Q: A cysteine in a helix, with other cysteines close by, marks this site on a metal-binding protein from Providencia. The binder is a nanobody, and numbering runs sequentially along each chain.

Target: MKKFMLGGMLLLSFSALSQVESVELYKDVNCGCCQLWGDAIQKAGYNVVVNEVDYNELNQLNDELKVPYDLRSCHIAKYKGKVIVGHVPVSNLASIDSLPDDAIGISVPGMPIGSLGMEQPSGATQPYSVVTFKTNGERY

Starting nanobody: QLQLVESGGGLVQAGGSLRLSCTASGSAFAMGWFRQGPGKEREFVALINWSDGGTWYADSVKGRFTISRDNAKNTLYLQMNSLKSEDTAVYYCAALEWGVPWFDVWGKGTRVTVSS

Folding the sequences together gives this model.
Amino acid sequence: MKKFMLGGMLLLSFSALSQVESVELYKDVNCGCCQLWGDAIQKAGYNVVVNEVDYNELNQLNDELKVPYDLRSCHIAKYKGKVIVGHVPVSNLASIDSLPDDAIGISVPGMPIGSLGMEQPSGATQPYSVVTFKTNGERY
Amino acid sequence: QLQLVESGGGLVQAGGSLRLSCTASGSAFAMGWFRQGPGKEREFVALINWSDGGTWYADSVKGRFTISRDNAKNTLYLQMNSLKSEDTAVYYCAALEWGVPWFDVWGKGTRVTVSS
Repeated sequence: MKKFMLGGMLLLSFSALSQVESVELYKDVNCGCCQLWGDAIQKAGYNVVVNEVDYNELNQLNDELKVPYDLRSCHIAKYKGKVIVGHVPVSNLASIDSLPDDAIGISVPGMPIGSLGMEQPSGATQPYSVVTFKTNGERY
Repeated sequence: QLQLVESGGGLVQAGGSLRLSCTASGSAFAMGWFRQGPGKEREFVALINWSDGGTWYADSVKGRFTISRDNAKNTLYLQMNSLKSEDTAVYYCAALEWGVPWFDVWGKGTRVTVSS
């Protein structure tokens, strides 16, 4: 079957295609840090498709994707069949294929000051972790 | 709109202490202190992540300044000890609202003068 995954290169219809996997970003229209994260990912060479949702829809998506409450953030992305929660560094996307087969995704919980998309001109930053999680919210 | 009101500034001798307060009209994701000395750009001093209590300090104030909060009063504090002349500045309380990438709410500032 098929292949028509649409289009092609074509992600003109958000599709569709082809051979380059997209980062599908879900964010509220008014979320500035979410947009900056998406911009940074795109600048790093990823094809980013922005899907604007309200916070109720984002909460529903978190529930559907089984994201544990303590790992949630202001945005979600989907990439190569994995869930990307929050301000995940480019390096973690670059190594997405190294995740265990049973991992659902990775998360930077919350909005850590200084994380990708949350950089402060002052240099202010706080430490944060990238958490890999799997079914039933178990973490590695 | 969230409003911030600072107090506690004043004149103090080098080596002395001063405590600044900032009362917020509502909650924020994070709050912090910034300062602007004469002829300088505004610079970061300290922040606290309101959701988890985590704190961070500029290197120039580590060990001398302590940021803290009182959730019941919606009040942010900056305890400044071992003050130096280079700490002379207008100190601003600032807040970071959910989903906003920069500190976007600012108080009017309170002046701290450290005399030698």

What are the comparisons based on?

A: All structures and binding outcomes here are computed predictions, not measurements.

Q: Does changing the binder's Pro101 to Ile, in the CDR3 loop, make a better or a worse binder?

A: A worse one, by prediction. Pro101 rests against the target's helical Gly32, Cys33 and Leu36, with a backbone hydrogen bond to target Gln120. The variant has no reliable pose, perhaps because proline's ring helps hold the loop in shape.

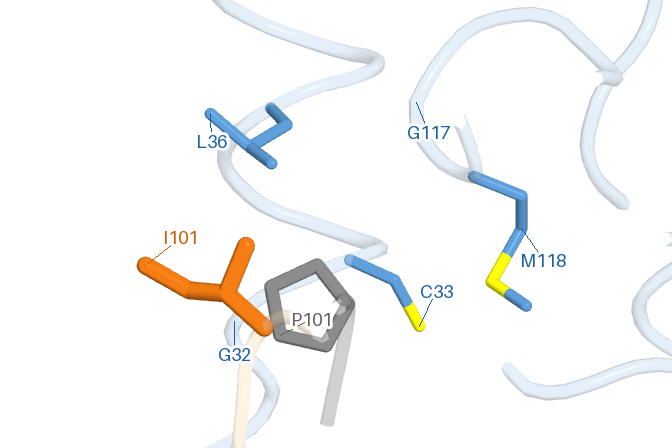
Pro101 to Ile, with the old side chain gray, the new one orange, and target residues including Gly32, Cys33 and Leu36 blue. Only one of the repeated predictions is pictured each time, with dashes for its possible hydrogen bonds; a bond that most other predictions lack is treated as absent in the text.

Q: How does Trp56 to Tyr, at the end of CDR2, rank?

A: About level in predicted binding, so the start remains the working design. Tryptophan lies against target Thr125 and Pro127, while tyrosine only grazes Thr125. That packing seems to contribute little.

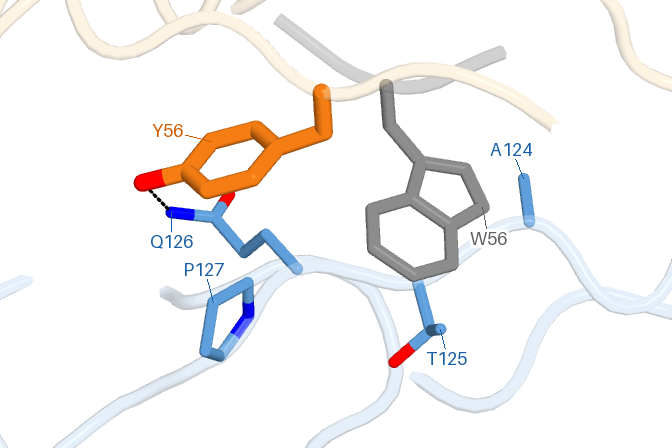
Trp56 to Tyr beside target Ala124 through Pro127.

Q: True or false: Trp102 to Phe, in CDR3, favors binding.

A: True in the predictions, and Phe102 joins the working design. Tryptophan only brushes target Leu36, Glu119 and Gln120, whereas phenylalanine settles against Pro121. The smaller ring may fit that proline's nonpolar face more easily.

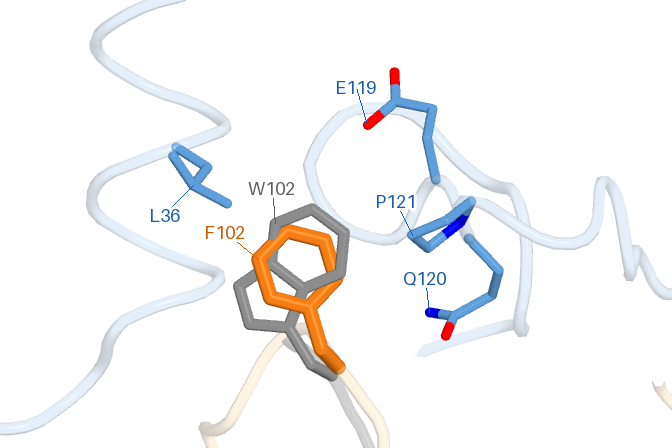
Trp102 to Phe with target Leu36, Glu119, Gln120 and Pro121.

Q: What should I expect from Leu47 to Asn, at the base of CDR2?

A: Expect much weaker binding. Leucine contacts Ile113 in a target loop, and the variant cannot be placed with confidence. A polar amide is probably a poor partner for that hydrocarbon side chain.

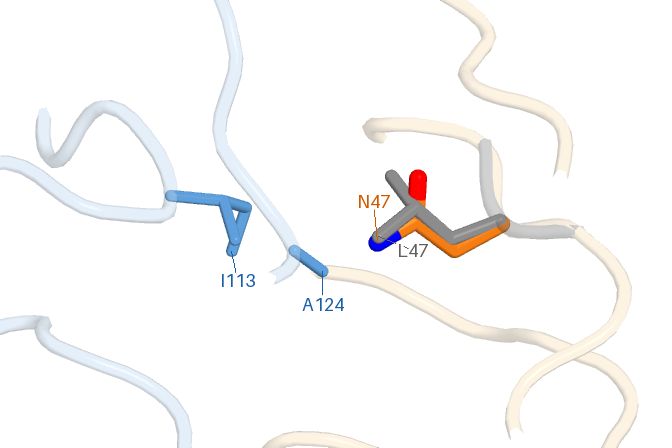
Leu47 to Asn, laid onto the earlier design's pose, near target Ile113 and Ala124.

Q: Is the binder better or worse with Phe29 to Met, in CDR1?

A: Far worse, as modelled. Phe29 leans on Met111 in the same target loop, and no dependable pose emerges after the change. Methionine is also hydrophobic, which suggests that the ring's flat, rigid shape matters.

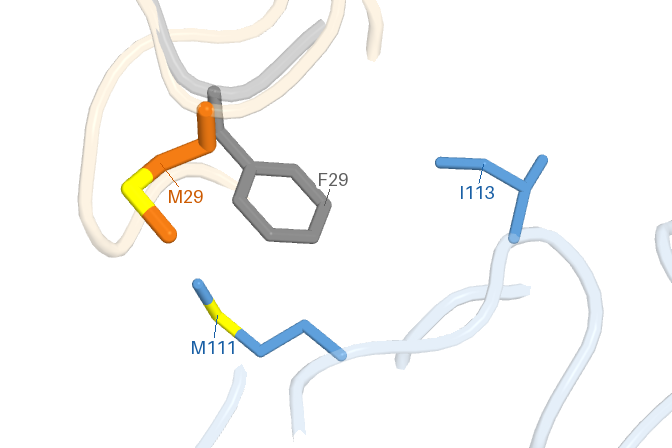
Phe29 to Met beside target Met111 and Ile113.

Q: Where does Pro101 to Lys rank against the working design?

A: Far below it in predicted binding. Proline's fit against the target helix gives way to an uncertain pose. Like isoleucine, lysine removes the ring's restraint, and it may also bring a charge too near target Leu36.

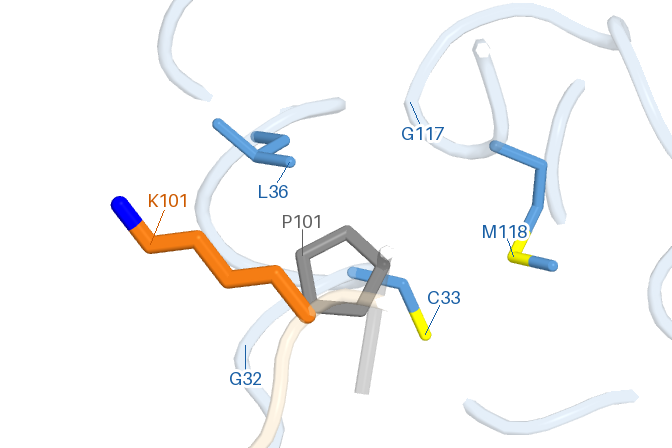
Pro101 to Lys with target Gly32, Cys33, Leu36, Gly117 and Met118.

Q: True or false: Gly99 to Trp, in CDR3, helps binding.

A: False; computed binding is far weaker. Gly99 hydrogen-bonds, backbone to backbone, with target Gly32 and Cys33. The variant lacks a trustworthy pose, plausibly because so close an approach leaves no room for a large ring.

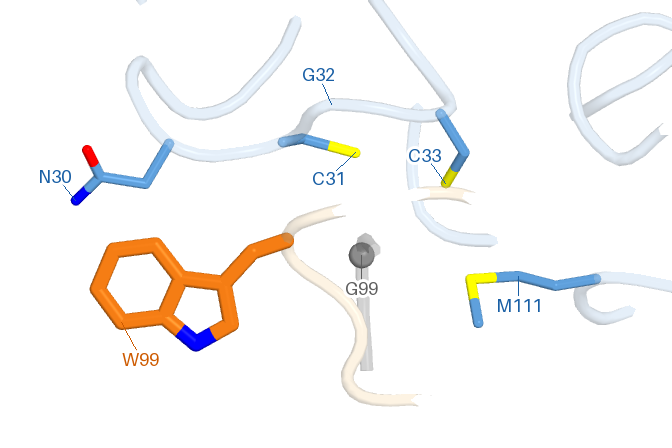
Gly99 to Trp, laid onto the earlier design's pose, by target Asn30 through Cys33 and Met111.

Q: What would Pro101 to Thr do?

A: Expect far weaker binding. The model cannot settle where this variant sits. With hydrophobic, charged and small polar replacements all losing, the likely common cause is the missing proline ring and its fit at target Gly32, Cys33 and Leu36.

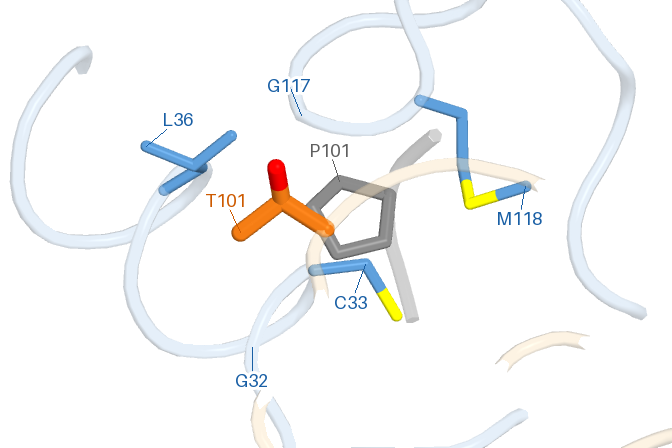
Pro101 to Thr near target Gly32, Cys33 and Leu36.

Q: Does Phe29 to Asp give a better or a worse binder?

A: A far worse one, the model predicts. The ring that meets target Met111 is gone, and the pose becomes unreliable. Aspartate, like methionine, lacks the aromatic face, and its charge probably suits this nonpolar patch badly.

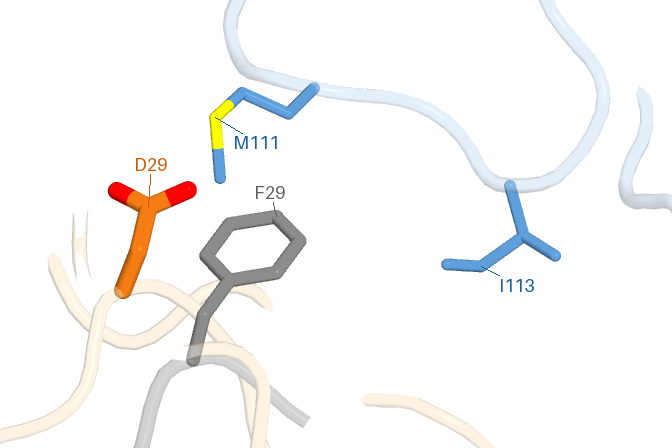
Phe29 to Asp with target Met111 and Ile113.

Q: How should Gly99 to Ala be ranked?

A: Far below the working design in modelled binding, with no convincing pose. Even a methyl group may obstruct the backbone pairing with target Gly32 and Cys33, or the loop may need angles that only glycine adopts easily.

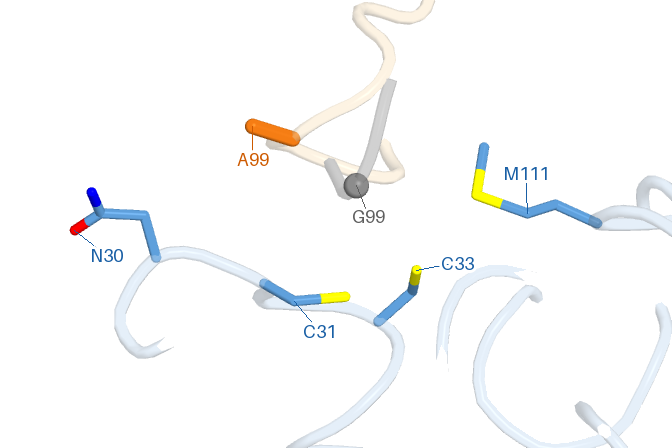
Gly99 to Ala, laid onto the earlier design's pose, near target Asn30, Cys31, Cys33 and Met111.

Q: True or false: Trp98 to Glu, in CDR3, favors binding.

A: False; it is predicted to weaken it. Trp98 spans the target's loop residues Ser73, Cys74 and Met111, while the variant's placement is uncertain. A smaller, charged side chain presumably cannot replace that broad surface.

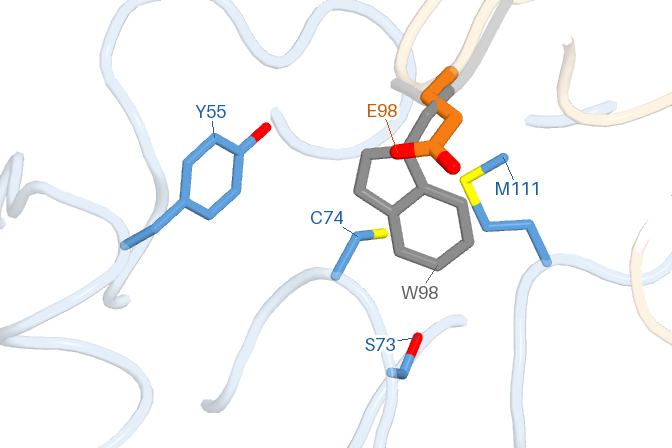
Trp98 to Glu, laid onto the earlier design's pose, with target Tyr55, Ser73, Cys74 and Met111.

Q: What do you expect from Val100 to Gln, in the same loop?

A: Much stronger predicted binding, and Gln100 enters the working design. Valine hardly reaches target Cys33 and Met118, but glutamine hydrogen-bonds to the backbone of target Asn30. Its length and amide tip seem to make use of an underused position.

Elsewhere, binder Phe44 shifts from target Ala124 to Ser122, binder Trp98 gains target Gly110, and binder Phe102 gains target Leu36, while binder Trp56 leaves target Pro127. The benefit may therefore extend beyond the new bond.

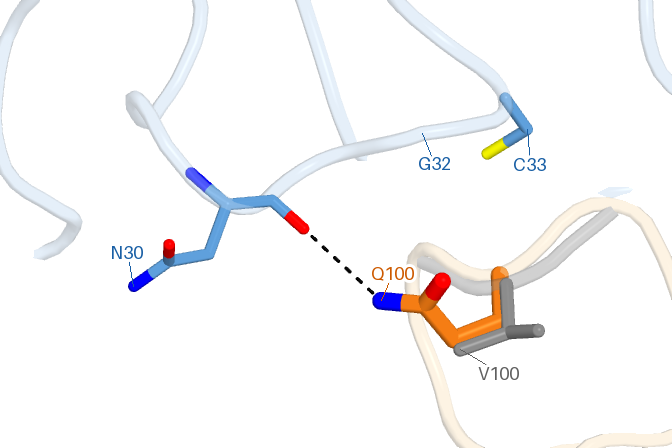
Val100 to Gln beside target Asn30, Gly32 and Cys33.

Q: Is Leu96 to Tyr, early in CDR3, better or worse?

A: Far worse, by prediction. Leucine nestles against Met118 in a target loop, and the tyrosine variant finds no clear pose. The space may be too tight for a longer ring with a polar tip.

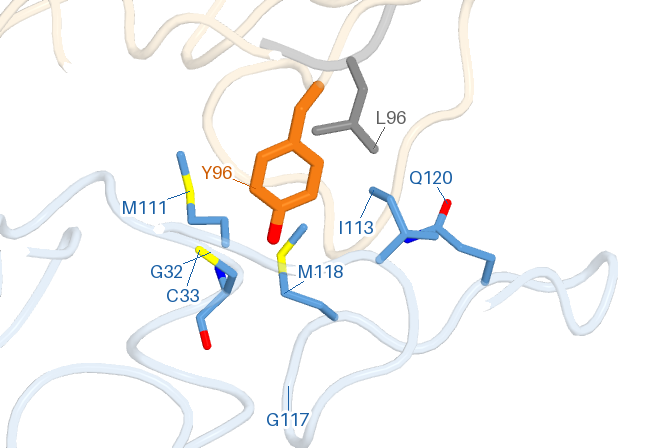
Leu96 to Tyr among target residues including Met111, Ile113, Met118 and Gln120.

Q: Where does the trial of Ala30 to Ile, in CDR1, rank?

A: Far below the working design in computed binding. Alanine only skims target Ile113; isoleucine presses against it, as binder Phe103 now does too. However, binder Phe44 loses target Ser122, and binder Asn49 loses its hydrogen bond to target Gln126. The added bulk may gain local contact at the expense of the wider fit.

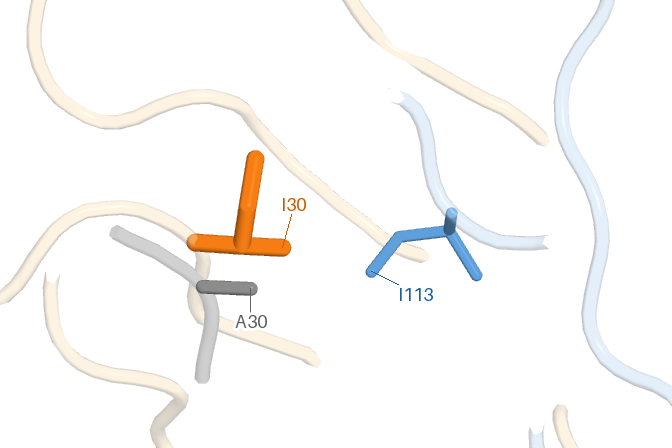
Ala30 to Ile next to target Ile113.

Q: True or false: Asn49 to Val, in CDR2, favors binding.

A: True, as modelled, and Val49 is kept. Asparagine's hydrogen bond to target Gln126 gives way to valine packing against the same residue. Polar groups must shed water to pair up, so a compact nonpolar contact may be worth more here.

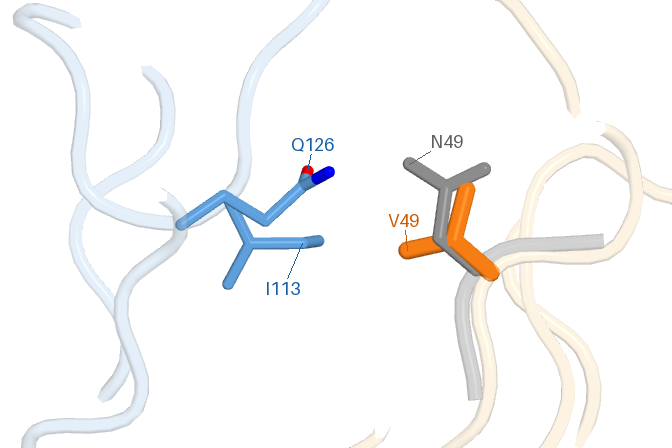
Asn49 to Val with target Ile113 and Gln126.

Q: Which design ranks highest overall?

A: The one combining Trp102 to Phe, Val100 to Gln and Asn49 to Val. Its predicted binding is far better than the start's, and its interface is modelled with confidence.

Final nanobody: QLQLVESGGGLVQAGGSLRLSCTASGSAFAMGWFRQGPGKEREFVALIVWSDGGTWYADSVKGRFTISRDNAKNTLYLQMNSLKSEDTAVYYCAALEWGQPFFDVWGKGTRVTVSS

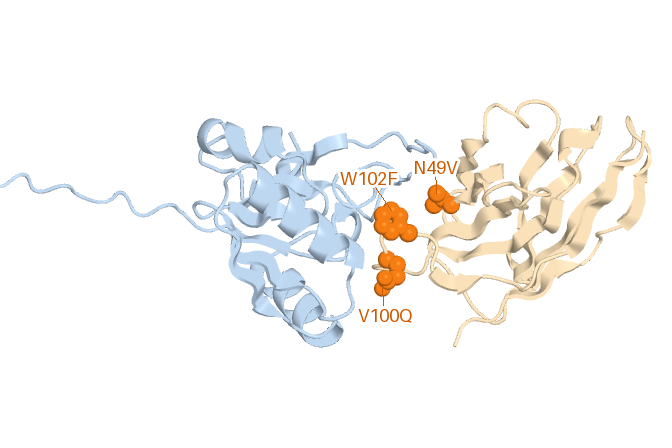
The whole final complex, with the target pale blue, the binder pale orange and side chains that differ from the start as orange spheres.

Q: What does this target want from a binder?

A: The predictions favor a CDR3 that fits closely against the target's helix and neighboring loops. That means leucine at 96, a broad tryptophan at 98, glycine at 99 for backbone pairing, a hydrogen-bonding glutamine at 100, proline at 101 and phenylalanine at 102. Around it, they favor nonpolar partners: binder Phe29 for target Met111 and Ile113, leucine at 47, and binder Val49 for target Gln126. Position 56 accepts tryptophan or tyrosine.

They disfavor adding a side chain at 99, replacing Pro101, removing the rings at 29 or 98, putting a polar amide at 47, and adding bulk at 30 or 96.